Q: The target is the cyclic di-GMP regulator CdgR from Enterobacteriaceae: MIASLDELYHSELFFLPAMDKNARLAGLEIIATFATEDGAVRMPTELVVPRLSVEEQYCLFVEKLALLETCQHFFIQHKLIAWLNLPPQLVAYYY

The starting binder is this nanobody: EVQLVESGGGLVKPGGSLRLSCAASGFTFRYQLMAWFRQAPGKEREFVSKILMFDKTMYADSVKGRFTISRDNAKNSLYLQMNSLRAEDTAVYYCARLTLRRLDLSPIWGQGTLVTVSS

Here is the predicted structure of the unmutated complex.
Amino acid sequence: MIASLDELYHSELFFLPAMDKNARLAGLEIIATFATEDGAVRMPTELVVPRLSVEEQYCLFVEKLALLETCQHFFIQHKLIAWLNLPPQLVAYYY
Amino acid sequence: EVQLVESGGGLVKPGGSLRLSCAASGFTFRYQLMAWFRQAPGKEREFVSKILMFDKTMYADSVKGRFTISRDNAKNSLYLQMNSLRAEDTAVYYCARLTLRRLDLSPIWGQGTLVTVSS
Repeated sequence: MIASLDELYHSELFFLPAMDKNARLAGLEIIATFATEDGAVRMPTELVVPRLSVEEQYCLFVEKLALLETCQHFFIQHKLIAWLNLPPQLVAYYY
Repeated sequence: EVQLVESGGGLVKPGGSLRLSCAASGFTFRYQLMAWFRQAPGKEREFVSKILMFDKTMYADSVKGRFTISRDNAKNSLYLQMNSLRAEDTAVYYCARLTLRRLDLSPIWGQGTLVTVSS
């Protein structure tokens, strides 16, 4: 399979602050967006992930786990919750 | 840098067994979708087996029941136990890390190890 998107989009991972009702930082959610190489176009997860195969969704989830592992000392030091969404298709894949 | 180094290939008679190893470095091994592929002369590279976290495994129909994929996360190593080998199993065997790149599932390959099944 020759590059199906022809280098149009790649995943980028971000930490999105999750605030409590008092506007205090409770944790960080790890989210993905999908961007062109120049960053001019970004697509949100909900437009891209349904088009991914379950194995591609698995690999995206693994990227998030790897990032969390790299940053785990920061979360521990600041007592922050890490937030990850597990796609339902990936759960069904394991069952 | 990511490296995958296969070993354990060789010449074996039909019905025999071999165990392939793949030493991995440069990434967090225990989460990765890892796979074995093979390529016979003049043919396209074909899927043999894959393994996900929590040791969920899958096999091509042609090897199911004869080959067993496994891994040792402490040693960053992937294995393929090949039993009841047949002449059609002759190929270069490749260890692969399957990753998402540019919204496409892309393998990162080792250099391969040759398995020859012959009388």

How does it sit on the target?

A: CDR1 and CDR2 cover a helical patch around target Y58, L65, Y93 and Y94. CDR3 reaches from target E56 toward Y9, F34 and E37. Numbering is sequential along each chain. Every structure and binding outcome here is a computed prediction, not a measurement.

Q: Binder L100 rests against target E56 and L60. What does L100→M do?

A: Predicted binding is reduced. The design has no reliable pose, so contacts cannot explain why.

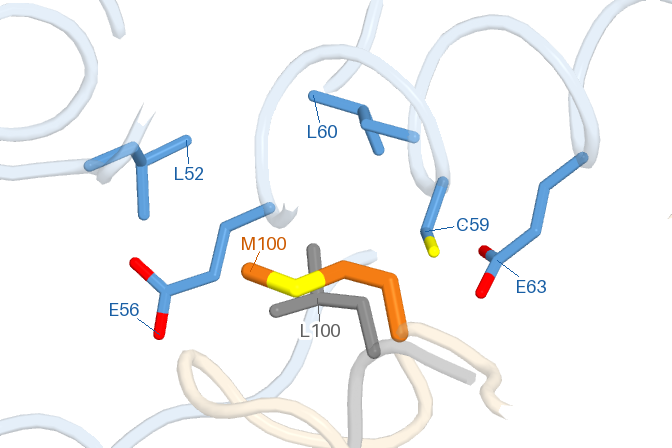
L100→M is shown near target E56, C59 and L60, with the old side chain gray, the new one orange and target residues blue. Dashes in these pictures mark polar contacts in a single prediction; the discussion ignores those that don't recur across predictions.

Q: Binder K56 lies against target Y93 and Y94 and hydrogen-bonds to the Y93 backbone. What about K56→L?

A: It reduces predicted binding. The new placement is uncertain, but leucine's side chain cannot donate that hydrogen bond, a plausible cost.

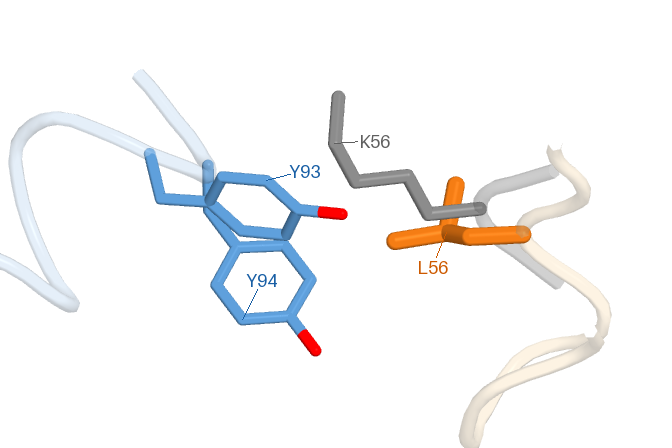
K56→L is shown beside target Y93 and Y94.

Q: And L33→D, where the CDR1 leucine touches target Y58 and C59?

A: Predicted binding is reduced, with no dependable pose. Aspartate may be a poor match because it brings negative charge to a nonpolar contact near target E55.

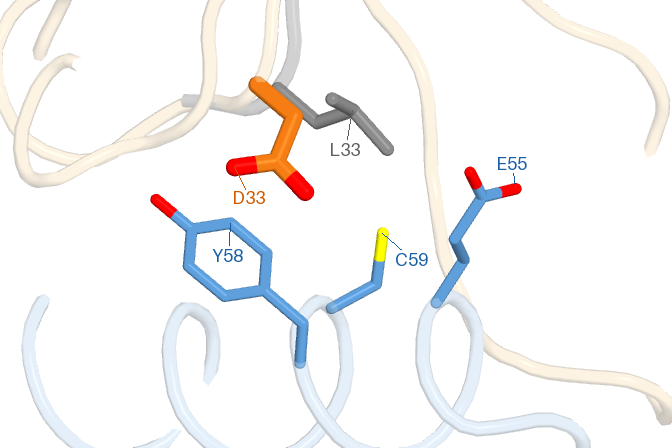
L33→D is laid onto the earlier pose, beside target E55, Y58 and C59.

Q: What about L52→I + L98→Q + L100→T? Binder L52 meets target Y58, Y93 and Y94, L98 grazes target C59, and L100 meets target E56 and L60.

A: Together they reduce predicted binding, so the start remains the running best. The pose is unresolved, and no single replacement can be blamed.

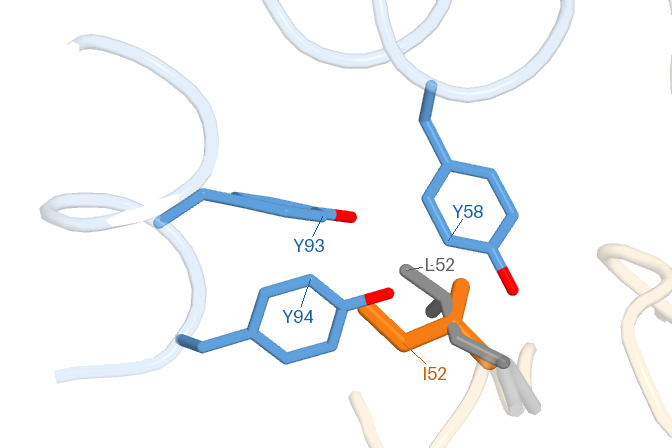
L52→I is shown among target Y58, Y93 and Y94.

Q: In CDR3, D104 sits close to target E56. How does D104→R fare?

A: Predicted binding is greatly improved, making this the running best. Arginine lies against target D6 and forms a salt bridge with it, while binder Y31 gains a hydrogen bond to target E69. Exchanging repulsion between two acids for an attraction probably explains the gain.

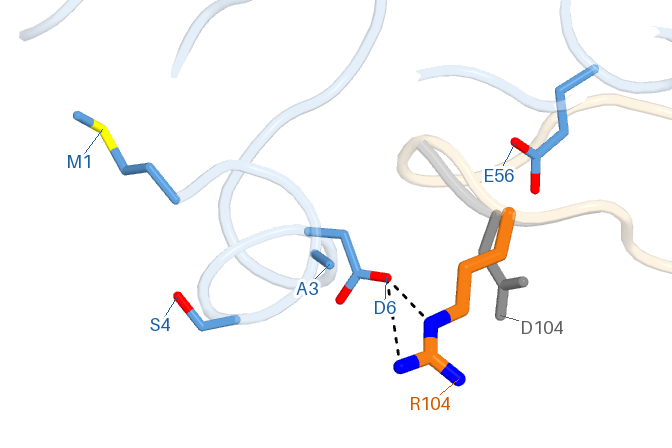
D104→R is shown with target S4, D6 and E56.

Q: Binder Y31 touches target V62 and L65, hydrogen-bonds to E69, and makes a backbone hydrogen bond to Y58. What happens with Y31→V?

A: Predicted binding is essentially unchanged, and the running best keeps tyrosine. Valine retains the backbone bond and target L65 contact, while binder K50 gains a hydrogen bond to target Y93. The ring seems dispensable, or adjustments elsewhere offset its loss.

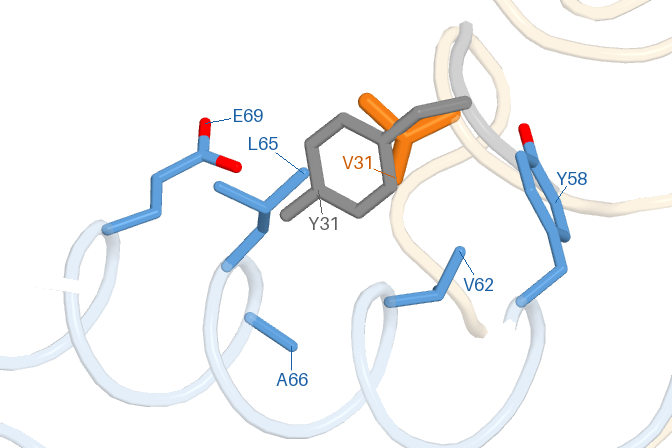
Y31→V is shown with target Y58, V62, L65 and E69.

Q: Its neighbor Q32 only brushes target Y58 and V62. What does Q32→Y give?

A: Reduced predicted binding. Tyrosine reaches target V62, E63 and A66 and hydrogen-bonds to E63. However, binder Y31 loses its backbone bond to target Y58 and its V62 contact, and binder L33 leaves target C59. The bulky ring probably gains contacts by displacing its neighbors.

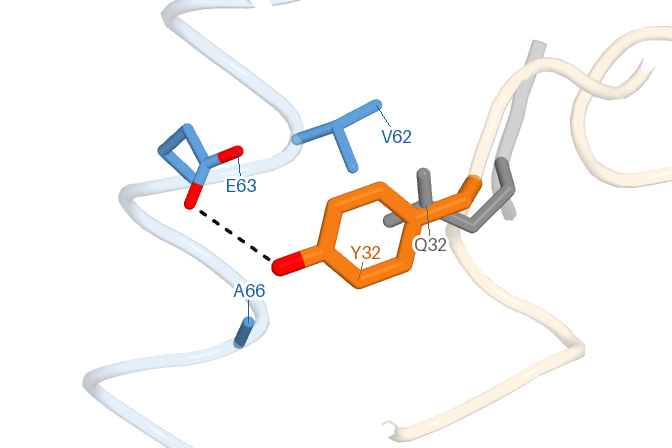
Q32→Y is shown beside target V62, E63 and A66.

Q: How about L33→R + L103→F + R104→N? Binder L33 now touches target E55, Y58 and C59, L103 touches target D6, Y9, F34 and V48, and R104 pairs with target D6.

A: Predicted binding is sharply reduced, and no trustworthy pose emerges. Losing the salt bridge and disturbing both leucine sites could each contribute.

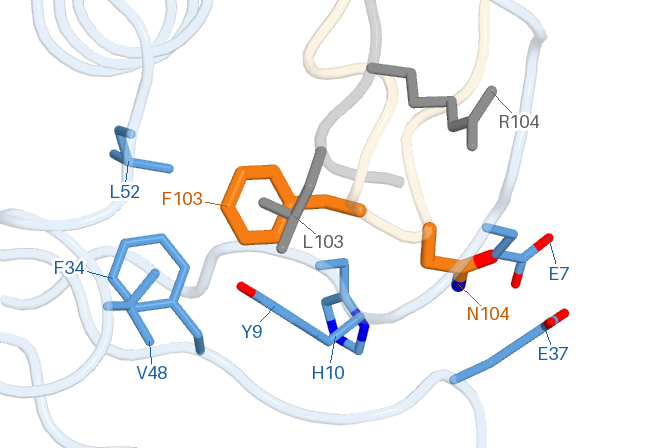
L103→F + R104→N is shown with target Y9, F34, E37 and V48.

Q: Binder L52 nestles among target Y58, Y93 and Y94. What follows from L52→E?

A: This design has reduced predicted binding. Glutamate keeps those neighbors and hydrogen-bonds to target Y93 and Y94, but binder M53 loses its backbone bond to Y94, and binder M58 loses contact with Y93. Burying a charge may cost more than the new bonds repay.

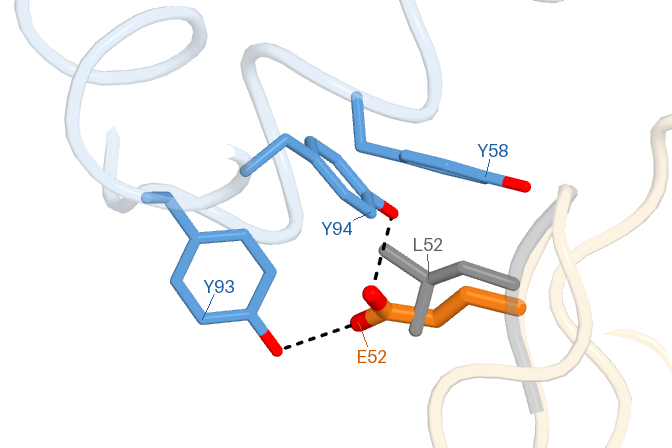
L52→E is shown among target Y58, Y93 and Y94.

Q: And M58→D, where the CDR2 methionine leans on target Y93?

A: Predicted binding is improved, and this becomes the running best. Aspartate hardly reaches target Y93, so the contacts do not explain the gain.

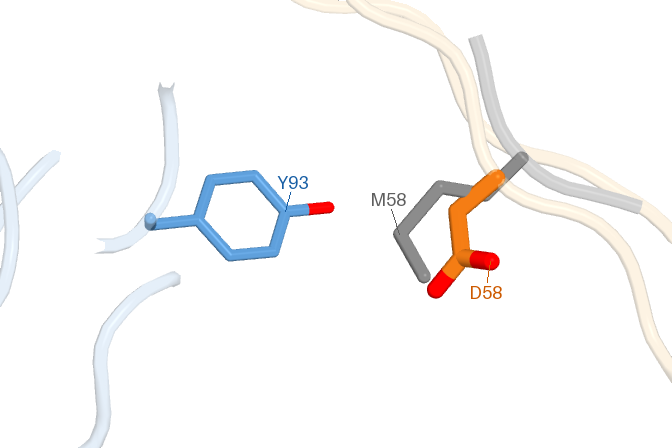
M58→D is shown beside target Y93.

Q: Binder K56 still touches target Y93 and Y94 and bonds to the Y93 backbone. What about K56→T?

A: That replacement reduces predicted binding. Threonine keeps only the target Y94 contact. Taken with the leucine result, this suggests that the position needs both reach and a hydrogen-bond donor.

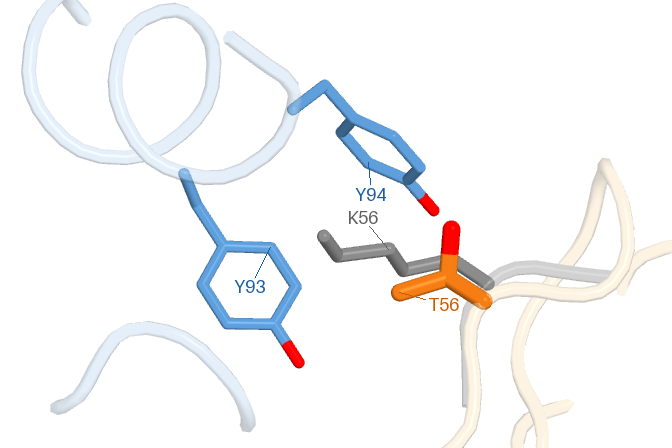
K56→T is shown with target Y93 and Y94.

Q: What does R30→L + Q32→A + R101→S do? Binder R30 forms a salt bridge with target E69, Q32 skims target Y58 and V62, and R101 has no lasting target contact.

A: It improves predicted binding, and all three carry forward in the running best. Binder L30 and S101 make no stable contact, A32 grazes target Y58, and L103 shifts from target D6 to L5. The salt bridge appears expendable, but the contacts offer no clear cause and no replacement earns individual credit.

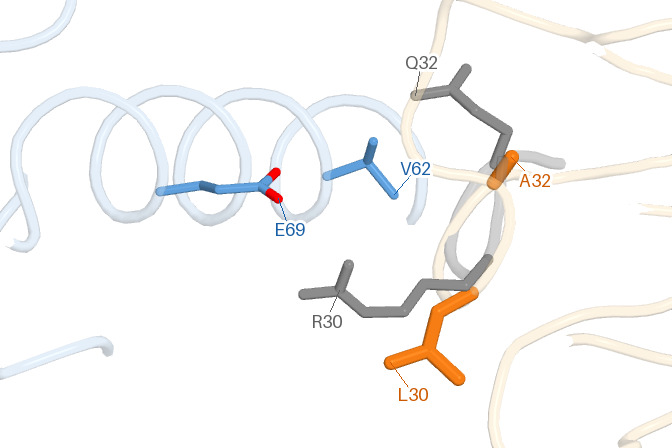
R30→L + Q32→A is shown with target V62 and E69.

Q: And Y31→R + R102→E + R104→N? Binder Y31 engages target Y58, V62, L65 and E69, R102 touches target E7 and pairs with E37, and R104 rests on target D6.

A: Predicted binding is greatly reduced. The pose is uncertain, but stripping positive charge from CDR3 and placing an acid near target E37 plausibly contribute.

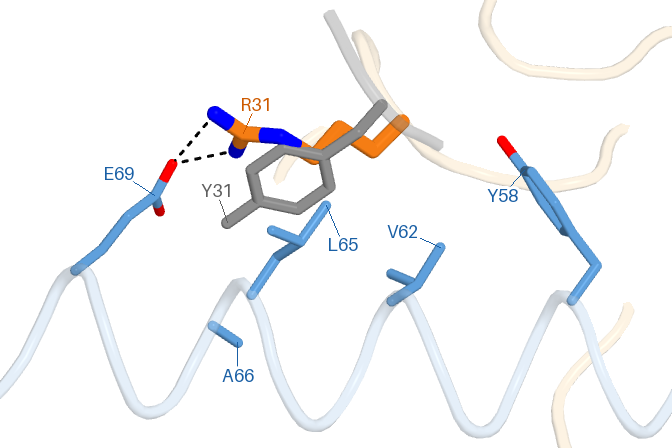
Y31→R is shown with target Y58, V62, L65 and E69.

Q: Binder L103 now sits against target L5, Y9 and F34. How does L103→Y compare?

A: Predicted binding is reduced. Tyrosine only skims target L8 and Y9, although binder R104 picks up target L5. The larger, more polar side chain probably fits this hydrophobic spot poorly.

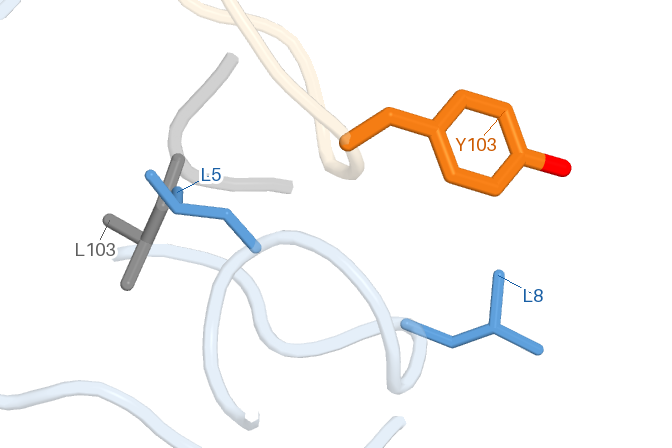
L103→Y is shown near target L5 and L8, with the old binder laid onto the new pose.

Q: Binder M53 contacts target Y58, F61 and L65, with backbone hydrogen bonds to Y58 and Y94. What about M53→W?

A: The result is strongly reduced predicted binding. Tryptophan keeps those contacts, while binder F54 loses target Y94 and binder L100 gains target C59. A rigid ring may crowd a site that suits flexible methionine, though the contacts hardly explain so large a drop.

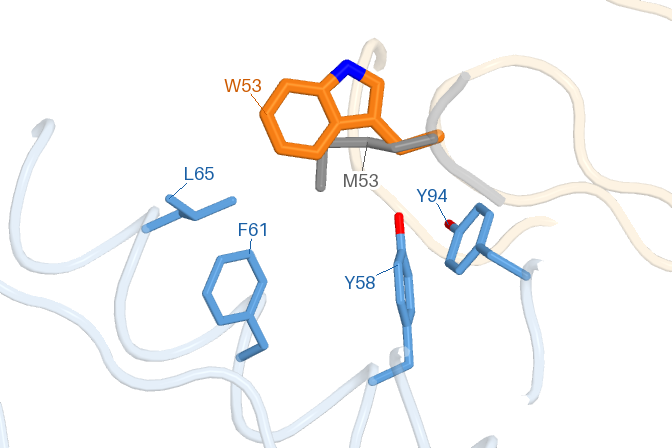
M53→W is shown among target Y58, F61, L65 and Y94.

Q: What comes of Y31→L + L33→Y + L100→I? Binder Y31 meets target Y58, V62, L65 and E69, L33 meets target E55, Y58 and C59, and L100 meets target E56 and L60.

A: Predicted binding is reduced by a wide margin. Binder L31 loses target V62 and E69, Y33 keeps its partners, and I100 trades target L60 for C59. Binder K50 and F54 also lose packing, although CDR3 gains some. Since valine is tolerated at 31, the other replacements are likelier causes, but neither is isolated.

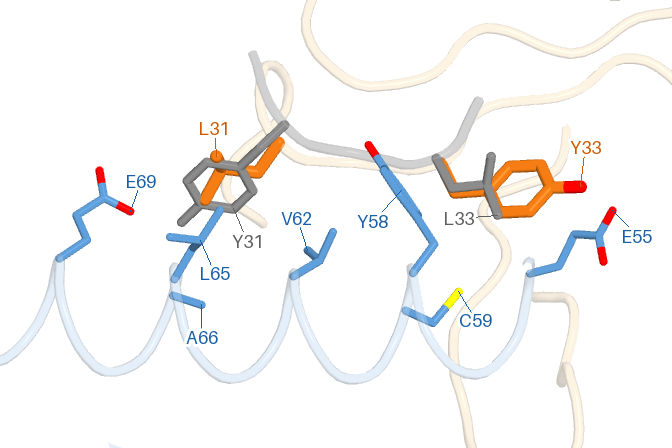
Y31→L + L33→Y is shown with target E55, Y58, C59, L65 and E69.

Q: And L33→I + M53→I + F54→M? Binder L33 touches target E55, Y58 and C59, M53 engages target Y58, F61, L65 and Y94, and F54 rests on target Y94.

A: This combination greatly reduces predicted binding and cannot be placed reliably. All three stay hydrophobic, suggesting that shape matters too, though their effects cannot be separated.

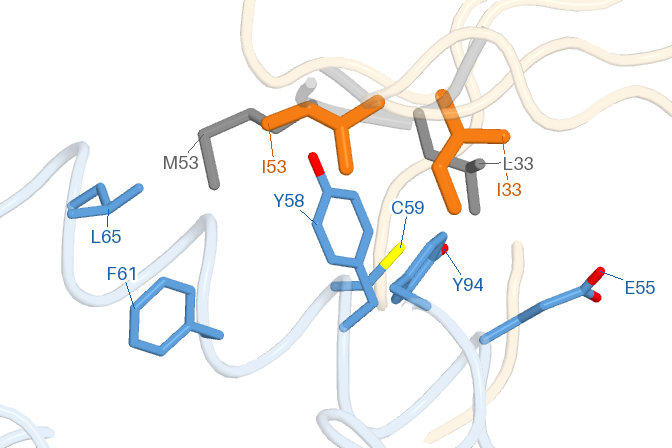
L33→I + M53→I is shown with target Y58, C59, F61, L65 and Y94.

Q: Binder D58 makes only glancing contact with target Y93. What does D58→P do?

A: Predicted binding is steeply reduced. Proline has no persistent target contact, and despite some new packing elsewhere, binder K50 loses its salt bridge to target E55 and binder T28 its packing against target E69. Proline may distort the strand supporting CDR2.

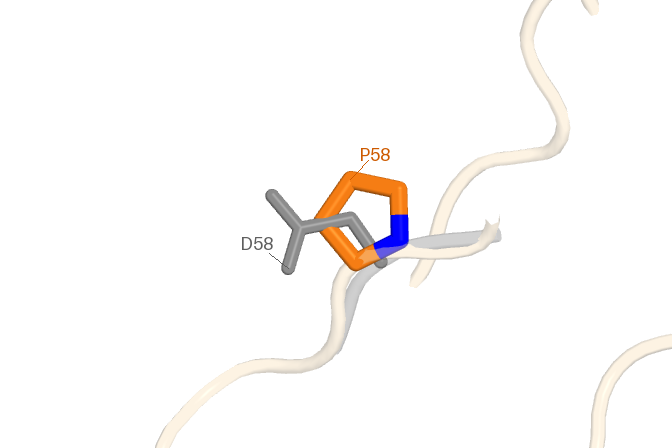
D58→P is shown with the old binder laid onto the new pose and no target residue close enough to draw.

Q: Which design is best overall?

A: The one carrying R30→L + Q32→A + M58→D + R101→S + D104→R: EVQLVESGGGLVKPGGSLRLSCAASGFTFLYALMAWFRQAPGKEREFVSKILMFDKTDYADSVKGRFTISRDNAKNSLYLQMNSLRAEDTAVYYCARLTLSRLRLSPIWGQGTLVTVSS

Its predicted binding is greatly improved over the start, and its interface is modeled with moderate confidence.

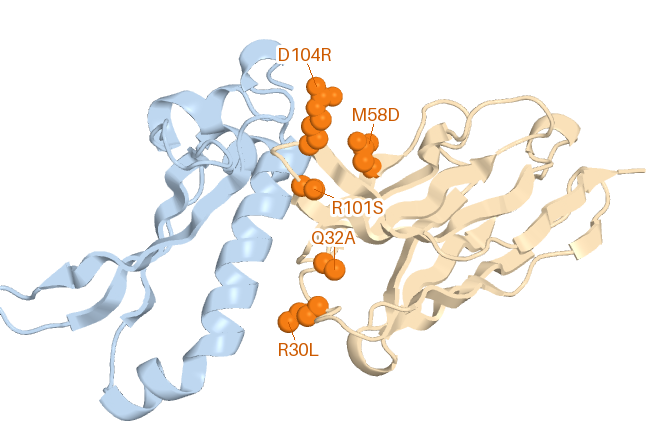
The whole complex is shown with the target pale blue, the binder pale orange and side chains that differ from the start as orange spheres.

Q: What does this target want from a binder?

A: The predictions favor closely fitted nonpolar side chains around target Y58, Y93 and Y94, supplied by binder L33, L52, M53 and F54. Beside them, binder K56 offers a long hydrogen-bond donor to the target Y93 backbone, and binder K50 pairs with target E55.

In CDR3 they favor leucines at 100 and 103, with arginines at 102 and 104 facing target E7, E37 and D6. Arginine in place of aspartate at 104 gives the largest gain from a single replacement. Binder position 31 accepts tyrosine or valine, and 58 does best with aspartate among the residues tried.

They disfavor acids at binder positions 33, 52 and 104, bulky rings at 32, 53 and 103, and proline at 58. Extra contacts appear to be a poor trade when they cost the backbone hydrogen bonds to target Y58 or Y94.